# Reading the interface between a minibinder and an antirestriction protein

The surface that this minibinder covered on its target, an antirestriction protein, was built from helices and a short loop. Methionine, leucine, valine and proline made its middle greasy, while charged and polar side chains lay around them. All structures and binding outcomes described here were predicted by computation, and none was measured in an experiment.

Target sequence: MTHDQSSLTLDAPDRAEDTAPVITASVVPDAKRMQFLPSQFGLVGMLRVEMSIYAWMQNLCPAYNGGHWNFIELSNGGGYMVPTCAESFDLSVDGNGFEGRVSADAAGLIATTFALNALIWQGLDRLTDKYKQLIEFISHHPEQAAIRHAID

Starting binder, 70 residues: RIIPIYVVTIRYKGKVGRKIILPSEGIRALYNHVKSFGKLINKTLEEVDELFQKKELSIDIEEYEVEVNN

Predicted starting complex, target first:
Amino acid sequence: MTHDQSSLTLDAPDRAEDTAPVITASVVPDAKRMQFLPSQFGLVGMLRVEMSIYAWMQNLCPAYNGGHWNFIELSNGGGYMVPTCAESFDLSVDGNGFEGRVSADAAGLIATTFALNALIWQGLDRLTDKYKQLIEFISHHPEQAAIRHAID
Amino acid sequence: RIIPIYVVTIRYKGKVGRKIILPSEGIRALYNHVKSFGKLINKTLEEVDELFQKKELSIDIEEYEVEVNN
Repeated sequence: MTHDQSSLTLDAPDRAEDTAPVITASVVPDAKRMQFLPSQFGLVGMLRVEMSIYAWMQNLCPAYNGGHWNFIELSNGGGYMVPTCAESFDLSVDGNGFEGRVSADAAGLIATTFALNALIWQGLDRLTDKYKQLIEFISHHPEQAAIRHAID
Repeated sequence: RIIPIYVVTIRYKGKVGRKIILPSEGIRALYNHVKSFGKLINKTLEEVDELFQKKELSIDIEEYEVEVNN
């Protein structure tokens, strides 16, 4: 062993990681909704991201028929959209075999993550940081297991 | 009755572009306004976006309520 540095690590409750910044999520108020997409995804990408999220939601949930979405800002700089027409959705992901019922929040995270990934592969590399910020948030989400399975 | 409107102001190096956008017009109206401002300053949408990200170009969106008589 490095010498009795373990005793110095014993000055650790270095469980400062227990006090590490928690990523908080906030619903964008109505007055600020117009700013969400350009601020999050840029002026070039904002329409493409919105349309891609809707298309992914339709693909993942054939019963989905449109409606209102909340916009969610994350304290780490990320953001996503959440459908509000139902409290939960049955999702089906062809590629990895996920089929399951998730909350609207999780459905929004899944659809947004797929949309960002697809657009990054189409050349919108600037979305890469936004994708990483979502993944970081998902890693601490109550439905992490289902979300990680769906997006895997 | 009272309805909301959005006043969108784009600013770059002393040039100002203002437009009123109704909620029903959505994000596409903002997109078109940004493109039009880009033409005014001889810049592509991509160049305007870069200036926006660097905070050299600002876009302020303010909601106002206006009374409309029927």

The binder's first helix laid I27, L30 and Y31 across a patch formed by target L37, P38, M46 and L47. Its second helix faced the target loop of G42, L43 and V44, along with the nearby R126. Its strands brought Y6, I61 and E63 against the helical stretch carrying target A31, M34 and Q35.

Each trial made one substitution in the parent, meaning the best design up to that point, and was compared with it.

## 1. Q53H

Binder Q53, in the second helix, only grazed target R126. With histidine in its place, predicted affinity rose, and Q53H was carried forward.

H53 rested against R126, and binder E50 gained a salt bridge to the same arginine. A flat imidazole ring can lie against an arginine side chain, and it may have held this one within reach of the glutamate.

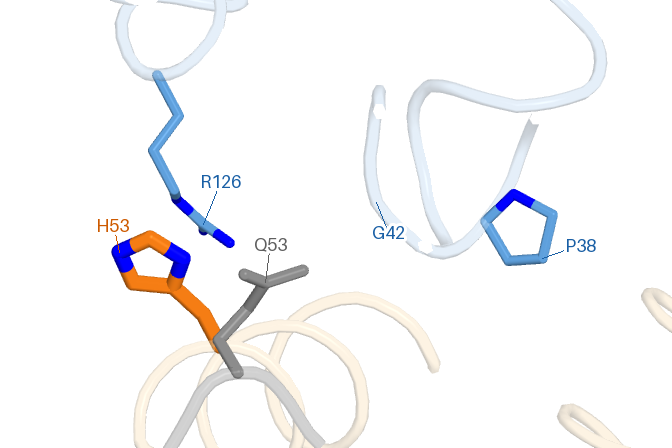
Q53H near target P38, G42 and R126, with the old side chain in gray, the new one in orange and target residues in blue. Only one of the repeated predictions is pictured each time, with dashes for its possible hydrogen bonds; only those that persist from model to model count as bonds in the text.

## 2. Y31F

Binder Y31, in the first helix, lay against target M46 and L47. Changing it to phenylalanine left computed binding about level, and the parent was retained.

F31 touched the same residues. Since phenylalanine is tyrosine without the hydroxyl, that group probably contributed little.

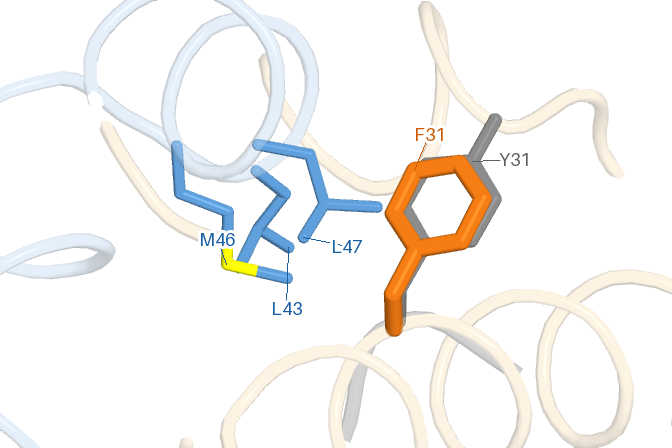
Y31F beside target L43, M46 and L47.

## 3. Y31V

Here a short, branched valine replaced the binder ring that covered target M46 and L47. The variant was expected to be a weaker binder and was set aside.

V31 reached M46 but not L47, and binder E63 lost its contact with target A31. The gap at L47 may explain the decline, as may valine's modest tendency to form helices.

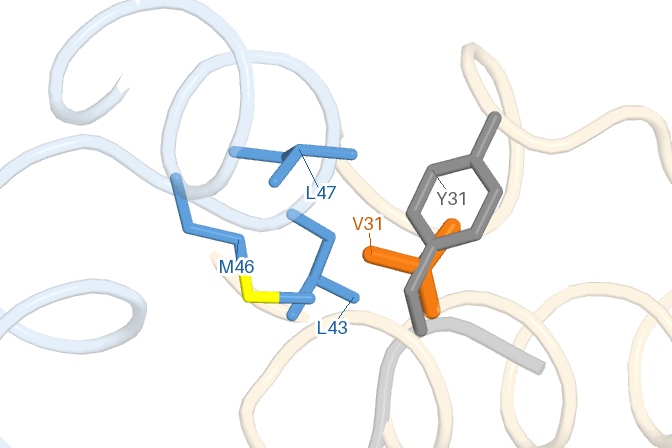
Y31V with target L43, M46 and L47.

## 4. Y31D

The same binder tyrosine, still on target M46 and L47, was exchanged for a small, negatively charged aspartate. Computed binding went up, so the parent now carried Q53H and Y31D.

D31 kept the L47 contact and gave up M46, the reverse of valine. This suggested that L47 was the more useful partner here, but the contacts did not explain why aspartate surpassed rings that touched both.

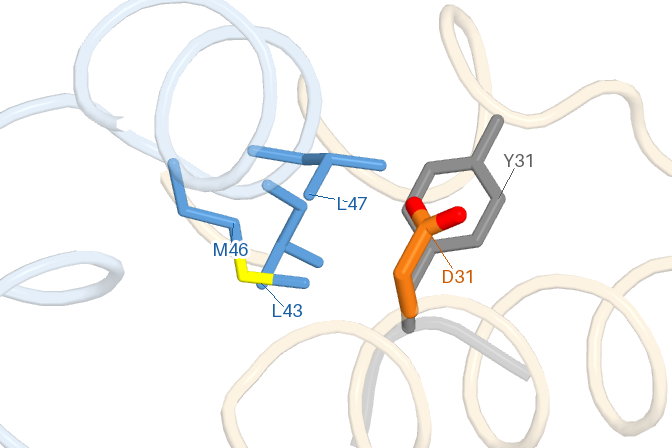
Y31D alongside target L43, M46 and L47.

## 5. E65L

Binder E65, in the third strand, had no lasting contact with the target. Substituting leucine made little difference to predicted affinity, and the parent stood.

L65 did not engage the target either. Added hydrophobic surface presumably offered nothing without a partner to bury it against.

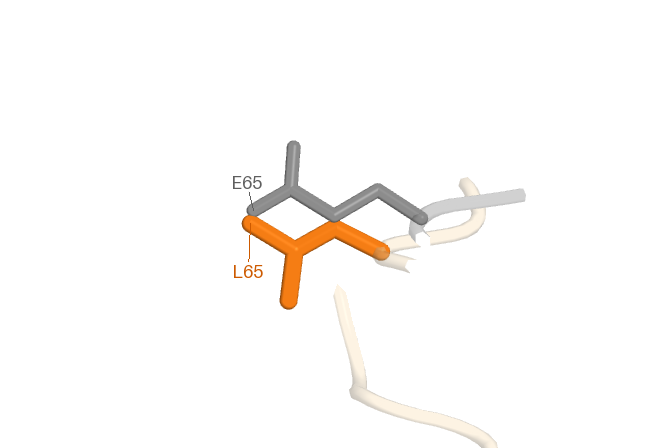
E65L, with no target residue near enough to be drawn.

## 6. Y6W

Binder Y6, in the first strand, leaned on target M34. Enlarging it to tryptophan made the design less likely to bind, by the model, and tyrosine stayed.

W6 still met M34. Elsewhere, binder D49 picked up target G42, while binder D31 lost target L47. The larger ring may have nudged the binder into a less favorable seat.

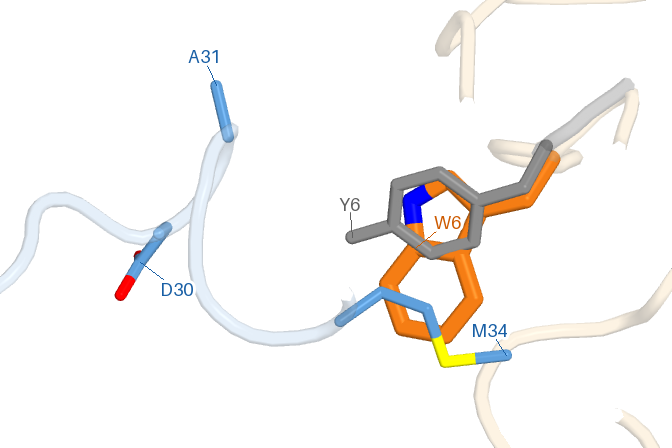
Y6W near target D30, A31 and M34.

## 7. R18T

Threonine replaced binder R18, a second-strand residue that made no consistent contact with the target. Computed binding was essentially unchanged, and the substitution was not kept.

T18 also found no partner. Like position 65, this one seemed to lie outside the working interface.

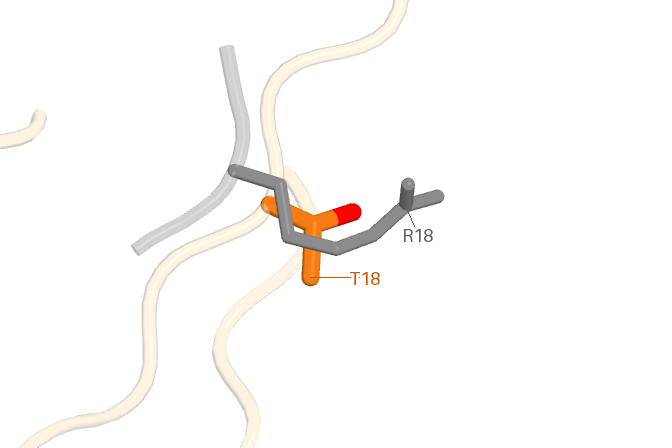
R18T, with no target residue close enough to show.

## 8. Y6V

The binder's Y6 ring, which rested on target M34, was cut down to valine. Predicted affinity fell sharply, leaving the parent in place.

V6 still touched M34, but the first helix changed partners. Binder I27 lost target L37 and M46, and binder D31 lost target L47. A new salt bridge from binder R28 to target E50 did not compensate, nor did contacts from binder L30 and D49 to target L43 and G42, respectively. Tyrosine may have acted as a spacer that set how the helix met the target.

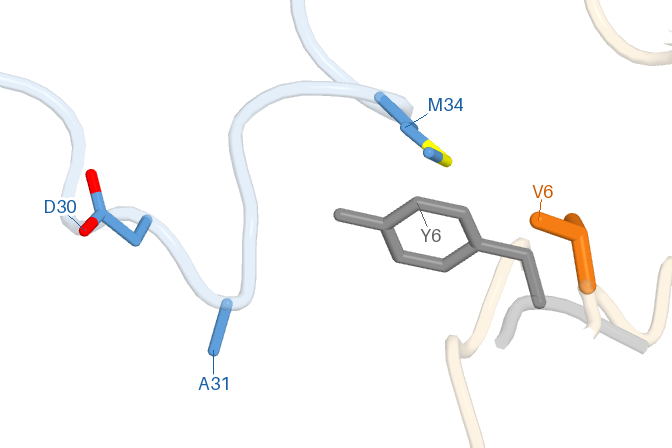
Y6V beside target D30, A31 and M34.

## 9. G26V

Binder G26, in the loop just before the first helix, brushed target M34 only lightly. With valine there, the design was expected to be a much weaker binder, and glycine was retained.

Both V26 and binder I21 now pressed on M34, so the added contacts did not account for the result. Glycine fits tight spaces and allows backbone angles that strain valine, and either property could have mattered.

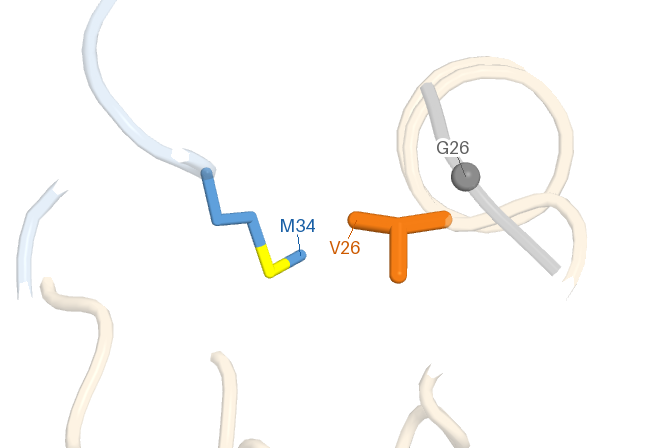
G26V next to target M34.

## 10. D49E

Binder D49, in the second helix, sat against target L43 and V44, hydrogen-bonded to the L43 backbone and formed a salt bridge with target R126. When it was lengthened to glutamate, computed binding went down, so aspartate remained.

E49 preserved those interactions, adding contact with target G42 and a hydrogen bond to the V44 backbone. Binder L45 and E46 also gained contacts with target L43 and V44, respectively. However, binder E50 lost its salt bridge to R126. The longer, more flexible side chain may have disturbed the arrangement around that arginine.

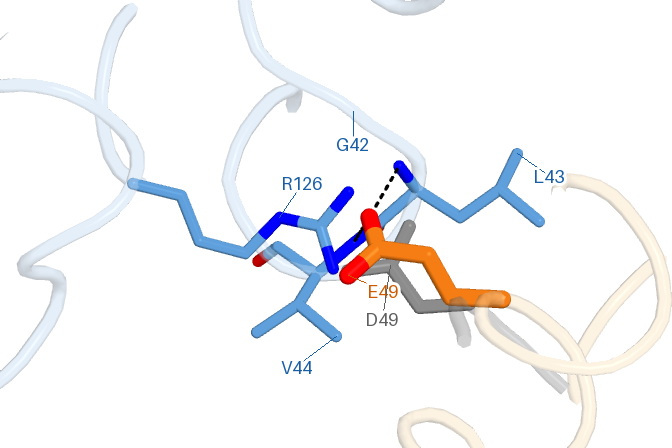
D49E among target G42, L43, V44 and R126.

## 11. Y6I

Isoleucine took the place of binder Y6 against target M34. By the model, this variant was far less likely to bind, and it was dropped.

I6 touched M34, but as with valine, binder I27 lost target L37 and M46, and binder D31 lost target L47. Binder I27 moved onto M34, binder L30 reached target L43, and binder R28 paired with target E50. Every replacement at position 6 kept M34 yet did worse, which suggested that tyrosine's particular size and shape, and perhaps its hydroxyl, mattered more than greasiness alone.

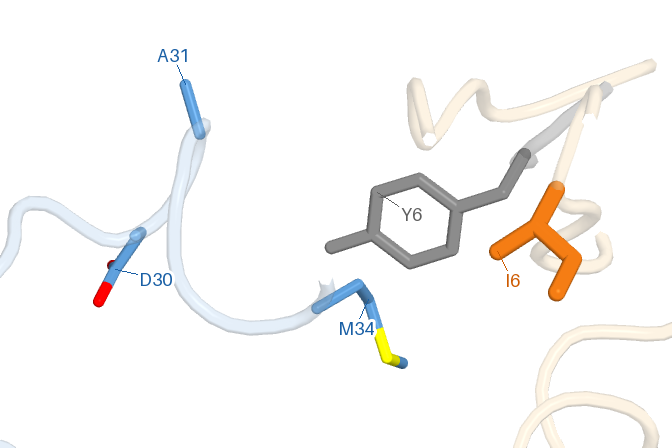
Y6I with target D30, A31 and M34.

## 12. I27M

Binder I27, in the first helix, nestled against target L37, M46 and L47. Predicted affinity held roughly steady on changing it to methionine, and the parent kept isoleucine.

M27 stayed on target L37 but traded M46 and L47 for target M34 and E50. The broad patch apparently accommodated a flexible hydrophobic chain in a different, comparable arrangement.

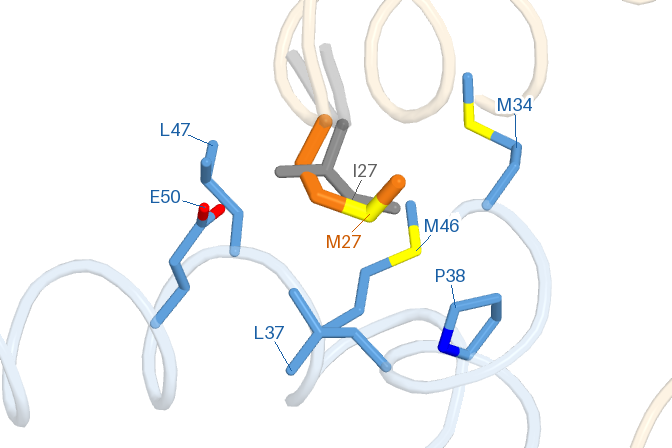
I27M among target M34, L37, P38, M46, L47 and E50.

## 13. D31M

Binder D31, which touched target L47, was changed to methionine. Predicted affinity fell, and aspartate was kept.

M31 lay on target M46 instead, and binder I27 gained target P38. Methionine and valine both missed L47 and lost to their respective parents, whereas tyrosine, phenylalanine and aspartate all reached it. That contact may therefore have counted for more than hydrophobicity at this position.

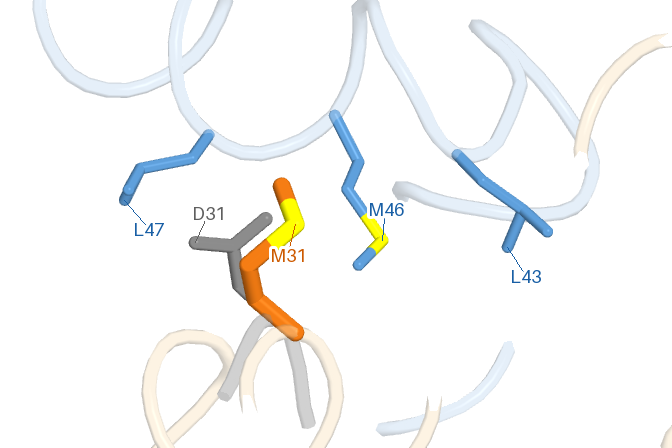
D31M near target L43, M46 and L47.

## 14. I59G

Binder I59 extended from the third strand to target L43, and glycine removed its side chain entirely. Computed binding went down steeply, so the parent was unchanged.

G59 made no stable contact with the target. The likely cost was the loss of hydrophobic cover for L43, perhaps compounded by glycine loosening the strand.

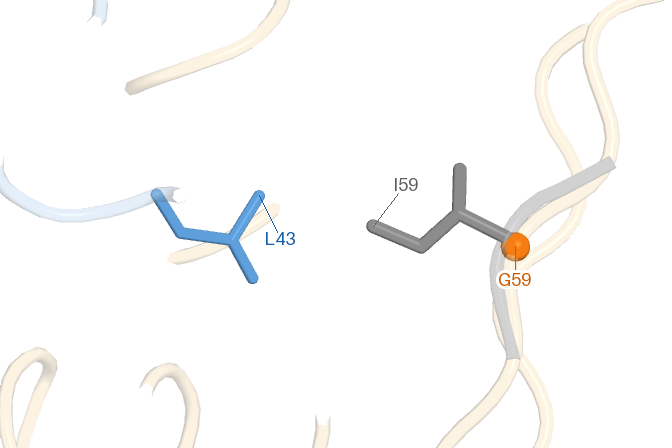
I59G beside target L43.

## 15. E63Y

Binder E63, farther along the third strand, touched target A31. The tyrosine variant was expected to be a much stronger binder, and E63Y joined Q53H and Y31D in the parent.

Y63 lay across both target D30 and A31. Its ring probably supplied a broader packing surface, and removing a negative charge near D30 may also have eased repulsion.

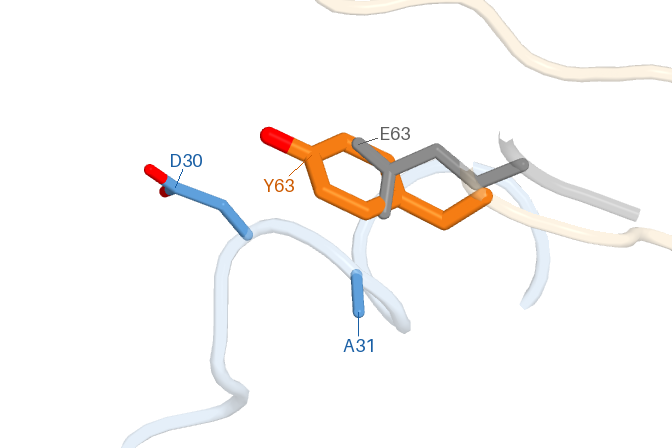
E63Y with target D30 and A31.

## 16. D49T

Threonine replaced binder D49, which had contacted target L43 and V44, bonded to the L43 backbone and paired with target R126. Predicted affinity fell a long way, and the substitution was discarded.

T49 kept only the V44 contact. Binder F52 also lost L43 and binder H53 lost R126, although binder I27 gained target E50. Taken with the milder decline for glutamate, this suggested that the site favored a negative charge, ideally at aspartate's length.

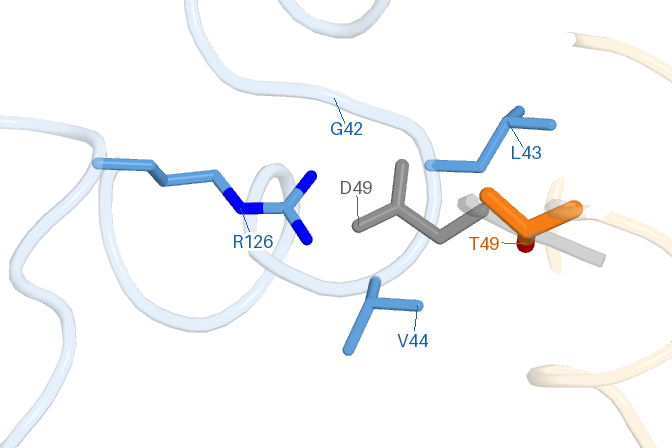
D49T near target G42, L43, V44 and R126.

## The resulting design

The best design overall came from trial 15 and combined Y31D, Q53H and E63Y. Its predicted affinity was far above that of the start, and its interface was modelled with confidence.

Final sequence: RIIPIYVVTIRYKGKVGRKIILPSEGIRALDNHVKSFGKLINKTLEEVDELFHKKELSIDIEYYEVEVNN

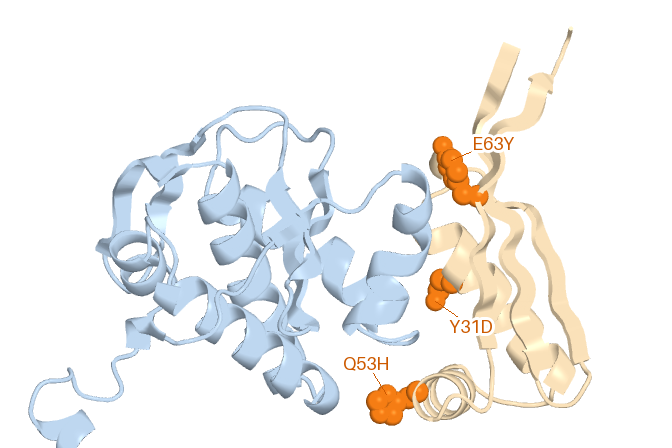
The whole final complex, with the target in pale blue, the binder in pale orange and the side chains that differ from the start as orange spheres.

## What this target wants from a binder

At the target's loop and R126, the predictions favored aspartate at binder position 49, where it both accepted a backbone hydrogen bond and paired with the arginine. Binder H53 and E50 engaged that arginine as well. The hydrophobic binder residue I59 covered target L43 together with binder V34 and F52, although the latter two were never varied.

Along target D30, A31 and M34, the predictions favored tyrosines at binder positions 6 and 63. In the final model, Y6 also hydrogen-bonded to the backbone of target D30. Over the central greasy patch, binder position 27 accepted isoleucine or methionine, while position 31 did best as an aspartate touching target L47.

The changes to avoid in the binder, by these predictions, were tryptophan or branched aliphatic residues at 6, valine in place of G26, valine or methionine at 31, a longer or uncharged residue at 49, and loss of the side chain at 59. The substitutions at 18 and 65, away from the target, had little effect, and extra contacts alone did not guarantee higher predicted affinity.